Designing a minibinder against TauD

The surface this binder covers is built largely from β-strands and their adjoining loops, with hydrophobic and aromatic side chains interspersed with charged ones. It belongs to TauD, a taurine dioxygenase from Cyanophyceae. All structures and binding effects described here are computed predictions, not experimental observations.

Target sequence: MNALYVVMLYGVEVPPEGLDGQPHTTEFIDMLEAYNKLDKEQQKLLENISLYQKAPVFSKEAIDIPKKVHPIVSTHKVTGQKGLYMGSYGAVPVGMENEPEKGKEFVQDLFETVLTRTPIYSHVWQKGDVLFWDNSQVMHRGLPYDATKYKRVALRLGVVDNLEAES

Starting sequence of the 63-residue binder: QRRAGVYVARMPLEELLGLLGVELDVDDEDEDEEEIAVKDTPDGYRQTAQKLRNVYDDEWVQF

Structure prediction before any mutation:
Amino acid sequence: MNALYVVMLYGVEVPPEGLDGQPHTTEFIDMLEAYNKLDKEQQKLLENISLYQKAPVFSKEAIDIPKKVHPIVSTHKVTGQKGLYMGSYGAVPVGMENEPEKGKEFVQDLFETVLTRTPIYSHVWQKGDVLFWDNSQVMHRGLPYDATKYKRVALRLGVVDNLEAES
Amino acid sequence: QRRAGVYVARMPLEELLGLLGVELDVDDEDEDEEEIAVKDTPDGYRQTAQKLRNVYDDEWVQF
């Protein structure tokens, strides 16, 4: 499993609003809580499933080939706590490479379960906000805003254990 | 404050850069520019830093 991976986002320039009268937010889910809210049958099922995960790459165009495989059920190296590590682009169950639509359905169904059962923290951005988290334990997404109208500039910092960088 | 495993604070940009030792030019006015800096720390961690302009992904991610 990967070492600690801390991600920080900082709001340099922040849209004053999102779409459709909503505030500009980033949403977060505690993936340790998400795991613990699964029933035991699902926890068992998932323990033997791995996903193809992207390396830490900050550009969408660089996802042609998965560079790392991780179990969906993670165990934190320091605390021993179990959580869900679902990743993003190219997340396909190992063994379903030739059935990509079934692989997508499996991942989508799991995401739906997580989103239904686990509270979501919606952070409303202000200039100068510093948000940081253990990326092995937290899943996030940015919500849309009108980029033809507003400018968004953020600073993202990632910190990983250097001994865990090879695999 | 900690919510959903996320720690929240607020500080001026200059203070943040000083604390983190980051040498990105965040005042660059070029749009769609991304900058990546990579630094190994003395305690055996690898630090990366990136300026994001008008970039977001409304898909759920863990990286």

Each variant makes one edit to the running best binder and is compared with it, beginning with the starting design.

What does L16F do in the binder's first helix?

Result: It is predicted to be neutral. Leucine rests against target M8 and Y10, while phenylalanine keeps Y10 and trades M8 for target V130 and L155. Binder L20 also loses touch with target M8, so the new hydrophobic contacts may simply offset the lost ones. Leucine stays.

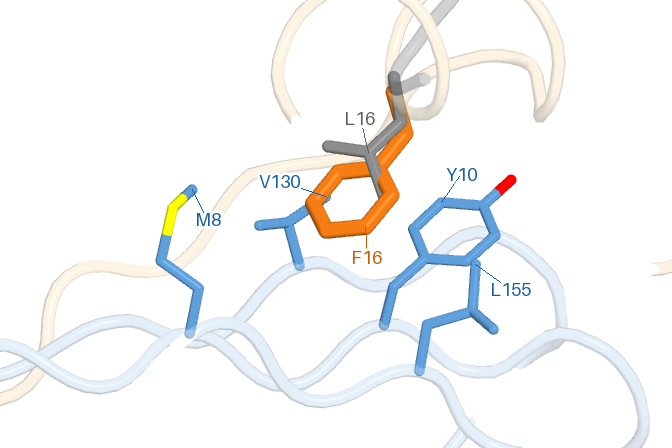
L16F beside target M8, Y10, V130 and L155, with the old side chain in gray, the new one in orange and target residues in blue. Here and below, any dashes link polar atoms that lie close in one sampled model; the text goes by what most predictions agree on, which may be fewer bonds.

How does R3L fare in the binder's N-terminal loop?

Result: Predicted binding is about the same, and the edit is set aside. Arginine and leucine both lie against target Y121, which suggests that this contact does not need a positive charge.

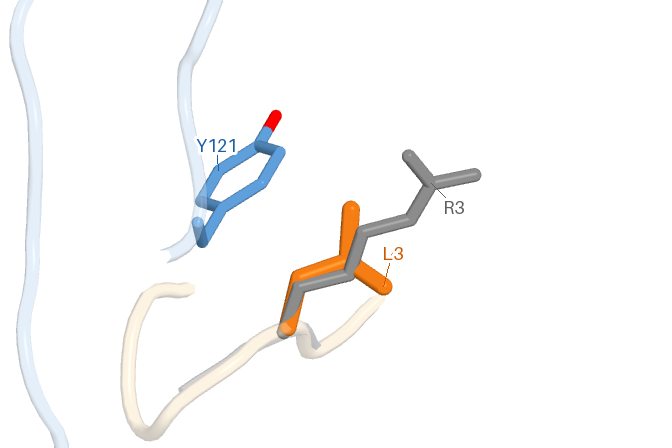
R3L beside target Y121.

What about R3H, which puts a ring at that position?

Result: This is also predicted to be neutral. Histidine takes over the contact with target Y121, while binder Q47 loses its contact with target L157. Quite different side chains seem to serve equally here, and arginine remains.

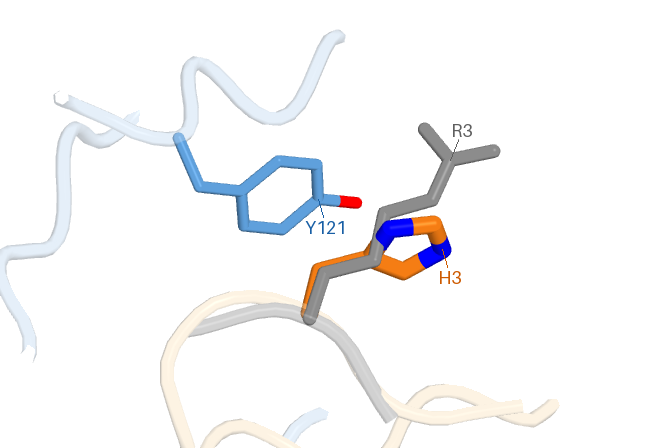
R3H beside target Y121.

Does Y56M, in the binder's C-terminal loop, make a difference?

Result: The variant performs on a par with the running best in silico and is not kept. Methionine meets target P144 and Y145 as tyrosine does, so a flexible nonpolar chain can apparently stand in for the ring.

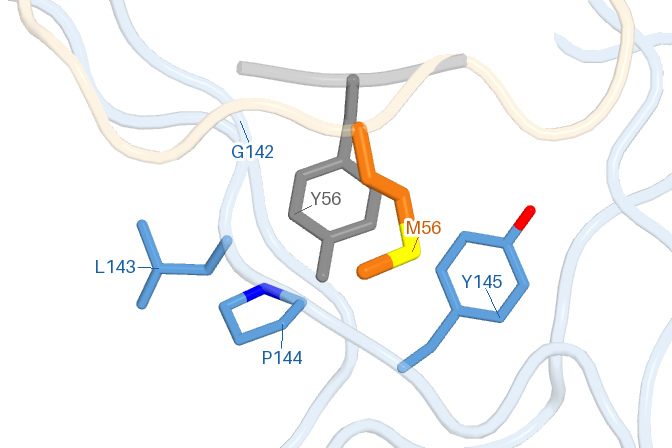
Y56M with target G142, L143, P144 and Y145.

What follows from E59K, a charge reversal in the same loop?

Result: There is no clear predicted gain or loss. Glutamate only grazes target H140 and R141, whereas lysine leans on target Y89. Binder Q62 swaps a hydrogen bond with target N135 for one with the backbone of target S136, and binder Q47 leaves target L157. The rearrangement brings no evident advantage, so glutamate stays.

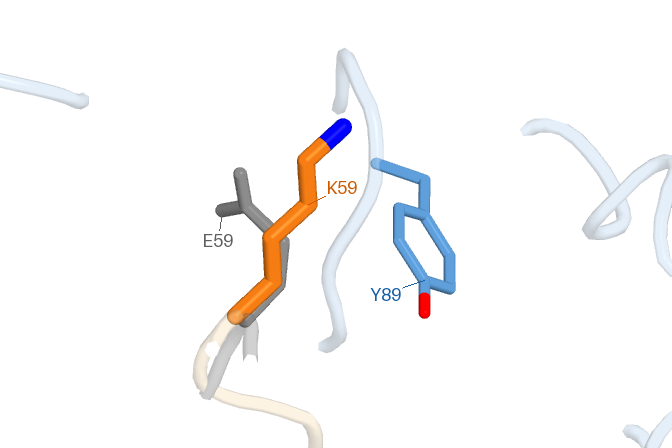
E59K beside target Y89.

How does Y7S, in the binder's first strand, affect the design?

Result: It is predicted to boost binding and becomes the running best. Both residues touch target F132 and pair with it through a backbone hydrogen bond, and binder V8 loses contact with target Y121. These contacts do not explain the gain. One possibility is that a small side chain lets the paired strands settle together more easily.

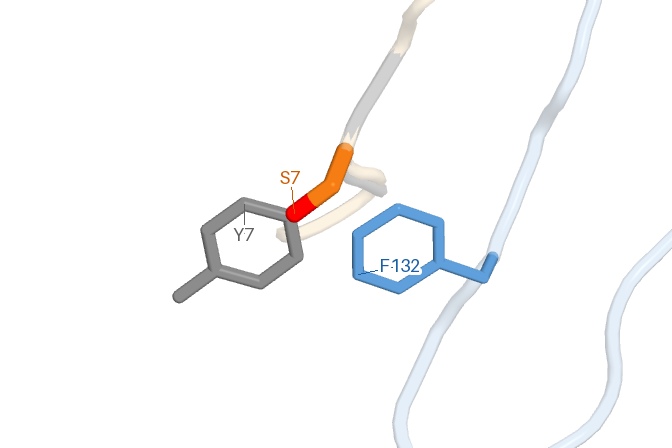
Y7S beside target F132.

With S7 in place, what does A9L do farther along that strand?

Result: Modelled binding is essentially unchanged, and alanine stays. Leucine preserves the backbone hydrogen bond to target V130 and also reaches target F132. Elsewhere, binder E29 gains a salt bridge to target K151, but binder Y45 loses contact with target V160 and binder V61 loses a hydrogen bond to target H140. These changes may cancel out.

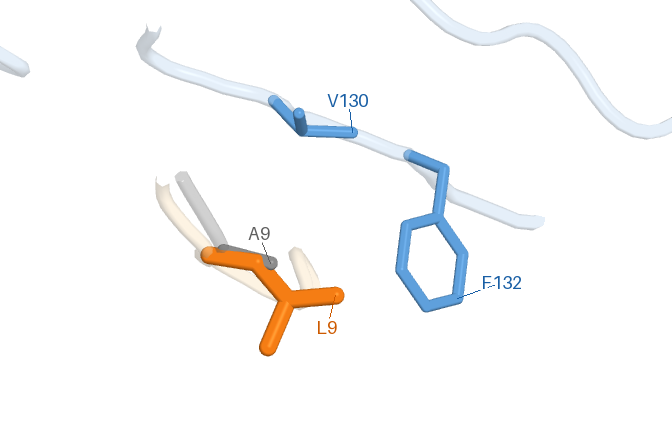
A9L with target V130 and F132.

What is the effect of M11L, in the loop after the first strand?

Result: The edit is predicted to be neutral and is not carried forward. Both residues touch target V130 and use their backbone to hydrogen-bond with target Y10 and G128, as might be expected of a swap between similar hydrophobic residues. Binder V61 and F63 lose contact with target S88 and P56, respectively, at no apparent cost.

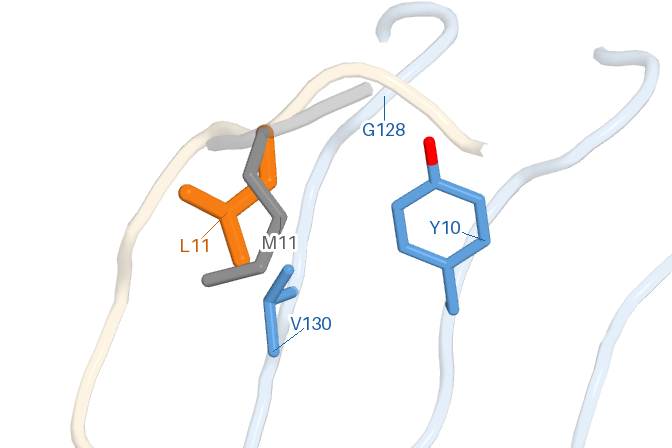
M11L with target Y10, G128 and V130.

How does the N-terminal loop respond to A4F?

Result: The variant is predicted to bind worse and is dropped. In the running best, alanine nestles against target F28, I29 and D30. Phenylalanine meets target P119 and Y121 instead, suggesting that the ring cannot fit where the methyl group sits. Binder Q47 and E59 also lose contact with target L157 and Y89, respectively.

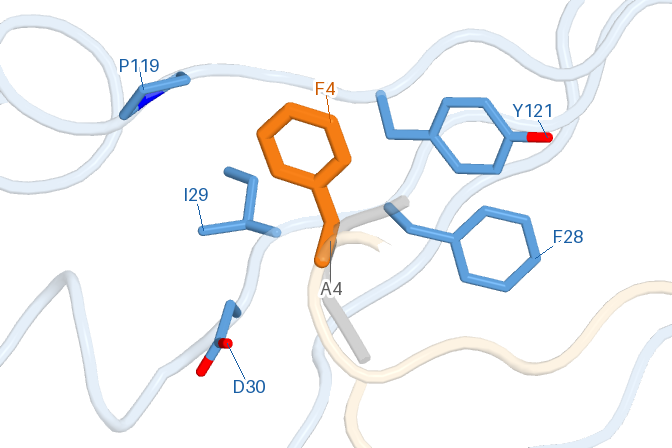
A4F with target F28, I29, D30, P119 and Y121.

Does L52I, which moves a side-chain branch in the binder's third strand, matter?

Result: It makes little difference in silico, so leucine remains. Either isomer pairs with the backbone of target A154 and lies against target R156, although binder V61 loses a hydrogen bond to target H140 in the variant. The site seems to accept both shapes.

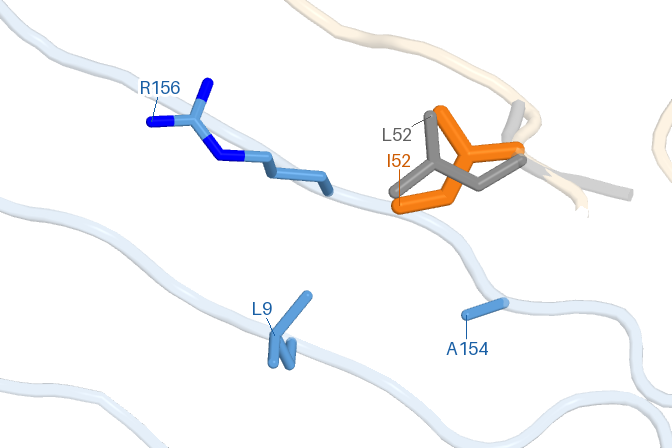
L52I with target L9, A154 and R156.

Back in the N-terminal loop, what does A4L do?

Result: It is predicted to diminish binding, and alanine is retained. Leucine gives up target F28, I29 and D30 for target Y121. Its binder neighbors are disturbed too: R3 loses target Y121, V6 loses target L131, and S7 no longer rests against target F132. Together with A4F, this suggests that the difficulty is bulk, whether aromatic or aliphatic.

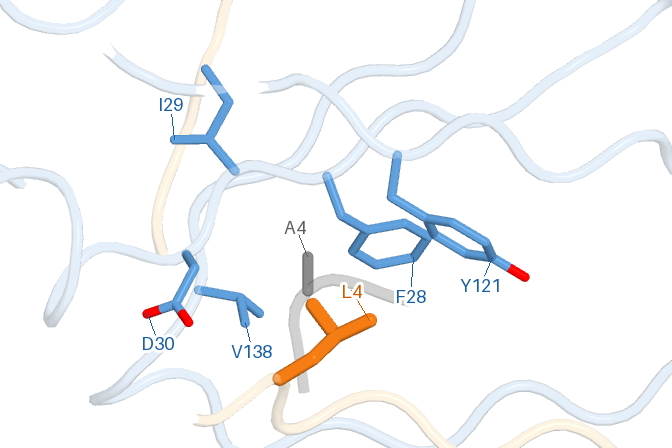
A4L with target F28, I29, D30, Y121 and V138.

How does Y56I, a branched residue in the C-terminal loop, compare?

Result: Predicted binding holds level, and tyrosine stays. In the running best, tyrosine covers target L143, P144 and Y145. Isoleucine loses target L143 but keeps the others, and binder Q50 gains a hydrogen bond to the backbone of target K60. As with methionine, a nonpolar surface appears sufficient.

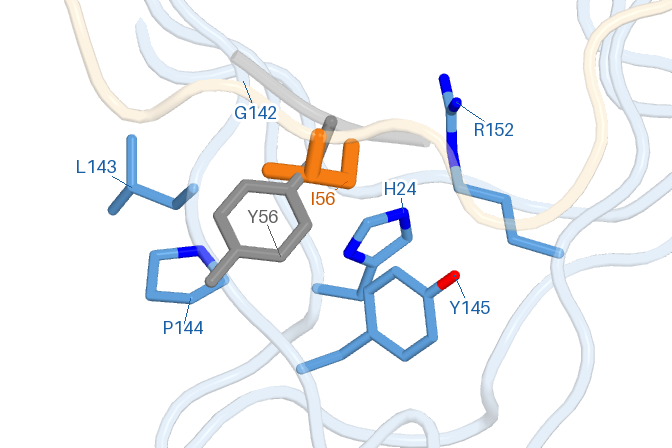
Y56I with target H24, G142, L143, P144, Y145 and R152.

What comes of V61I, near the binder's C-terminus?

Result: The edit is predicted to be neutral and is not adopted. Isoleucine retains valine's contact with target S88 and its backbone hydrogen bonding to target H140, and adds packing against target F58 and H140. Binder V38 reaches target I63 and binder E59 hydrogen-bonds to the backbone of target Y89, while binder F63 loses target F58. Extra contacts need not add up to a predicted gain.

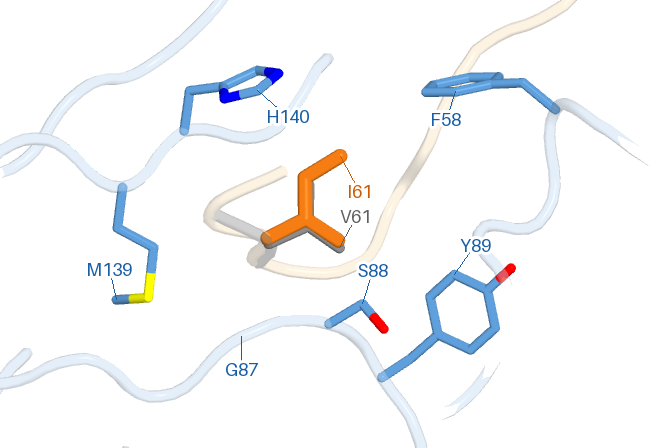
V61I with target F58, G87, S88, Y89, M139 and H140.

What happens with S7W in the first strand?

Result: The variant underperforms in silico, so serine stays. Tryptophan has the same backbone hydrogen bond and packing with target F132, leaving the loss unexplained by contacts. Since serine is favored over both tyrosine and tryptophan, a large aromatic side chain probably suits this position poorly.

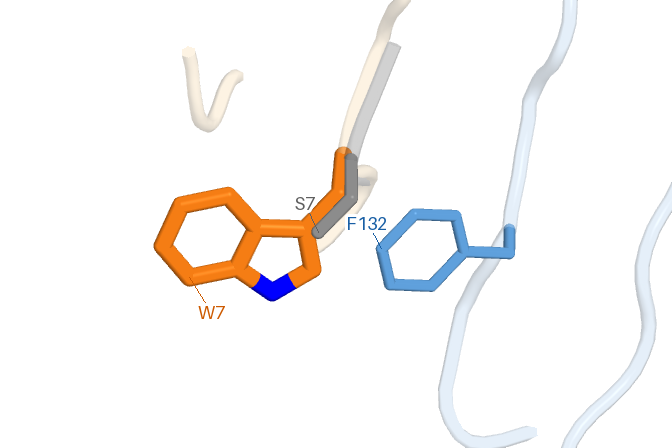
S7W beside target F132.

How does D57E, which lengthens an acidic side chain in the C-terminal loop, fare?

Result: It is predicted to be beneficial and joins Y7S in the running best. Aspartate and glutamate both touch target F58 and pair with the backbone of target G142, while binder V61 loses a hydrogen bond to target H140. The contacts offer no clear reason for the gain, though the extra methylene may let the carboxylate sit more comfortably.

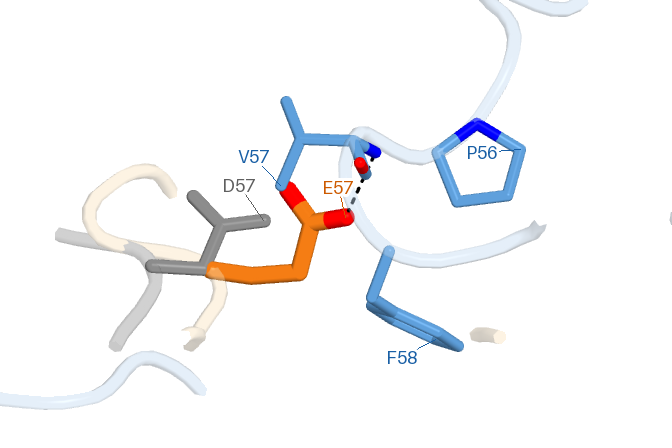
D57E with target P56, V57 and F58.

What does removing a charge from the third strand with R53Q do?

Result: Binding is predicted to stay about the same, and arginine remains. Arginine only brushes target R152 and V153, whereas glutamine settles against V153. Neither the charge nor the closer contact seems to count for much.

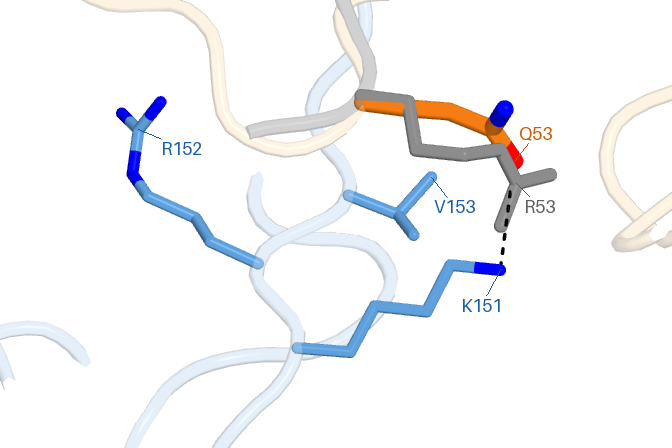
R53Q with target K151, R152 and V153.

Earlier in that strand, what is the effect of Q47L?

Result: The variant outperforms the running best in silico and replaces it. Both side chains lie against target L157, but leucine offers that hydrophobic residue a nonpolar partner in place of a polar amide, a plausible source of the gain.

Shifts elsewhere may contribute. Binder E33 forms a salt bridge with target R156, binder T48 moves from target I63 to A62, and binder F63 reaches target L4. Meanwhile, binder L20 and E57 lose contact with target M8 and F58, respectively.

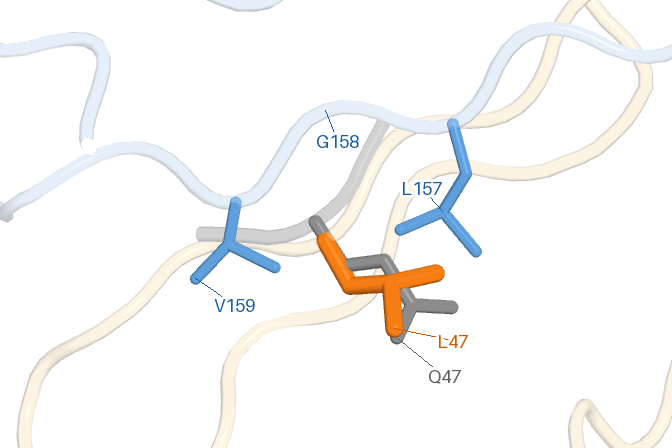
Q47L with target L157, G158 and V159.

How does E57Y, an aromatic residue in the C-terminal loop, perform?

Result: It is predicted to be deleterious, and glutamate is kept. Tyrosine preserves the backbone hydrogen bond to target G142 and adds contacts with target P56 and F58. However, binder F63 leaves target F58 and packs against target N135, binder Y56 loses target L143, and binder T48 loses target A62. The ring may compete with binder F63 for space, or the lost negative charge may matter.

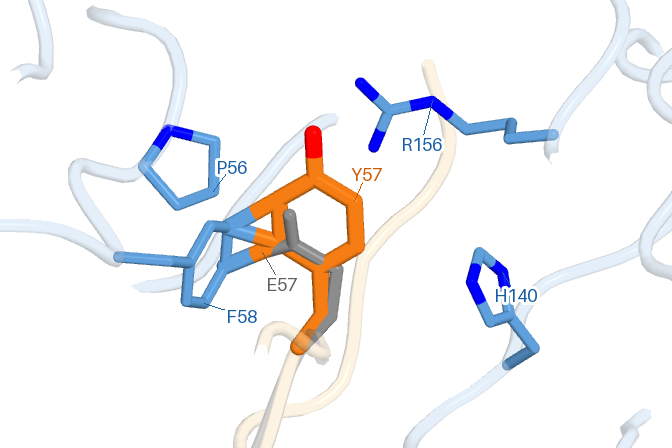
E57Y with target P56, F58, H140 and R156.

The overall best design carries Y7S, D57E and Q47L. It is predicted to bind far better than the starting design, and its interface is modelled with confidence.

Final sequence: QRRAGVSVARMPLEELLGLLGVELDVDDEDEDEEEIAVKDTPDGYRLTAQKLRNVYEDEWVQF

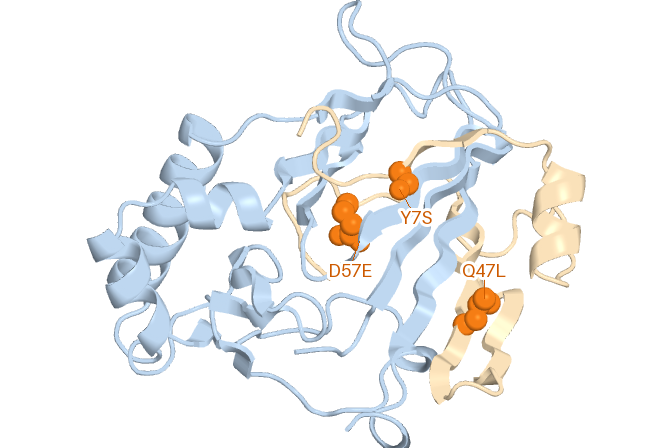
The final complex, with the target in pale blue, the binder in pale orange and the side chains changed by Y7S, Q47L and D57E as orange spheres.

What, then, does this target want from a binder? The predictions favor an interface built on backbone pairing. Binder residues 7, 9 and 11 pair with target F132, V130 and G128, and the even-numbered binder residues from 44 to 54 run along the target from N162 back to R152. Binder L13, L16 and L20 cover a hydrophobic patch that includes target M8, Y10 and L157, and binder R10 forms a salt bridge with target D129. At the binder's C-terminus, W60, Q62 and F63 make extensive contacts, although no variant tests them.

Among the binder's side chains, the predictions favor small ones at positions 4 and 7: alanine against target F28, I29 and D30, and serine beside target F132. They also favor nonpolar leucine at 47 against target L157, and glutamate over aspartate or tyrosine at 57. Position 56 accepts aromatic or aliphatic residues, and positions 3, 9, 11, 16, 52, 53, 59 and 61 tolerate the alternatives tried without a predicted gain. The changes to avoid are bulk at 4, large aromatics at 7 and tyrosine at 57, even where the larger side chain finds new contacts of its own.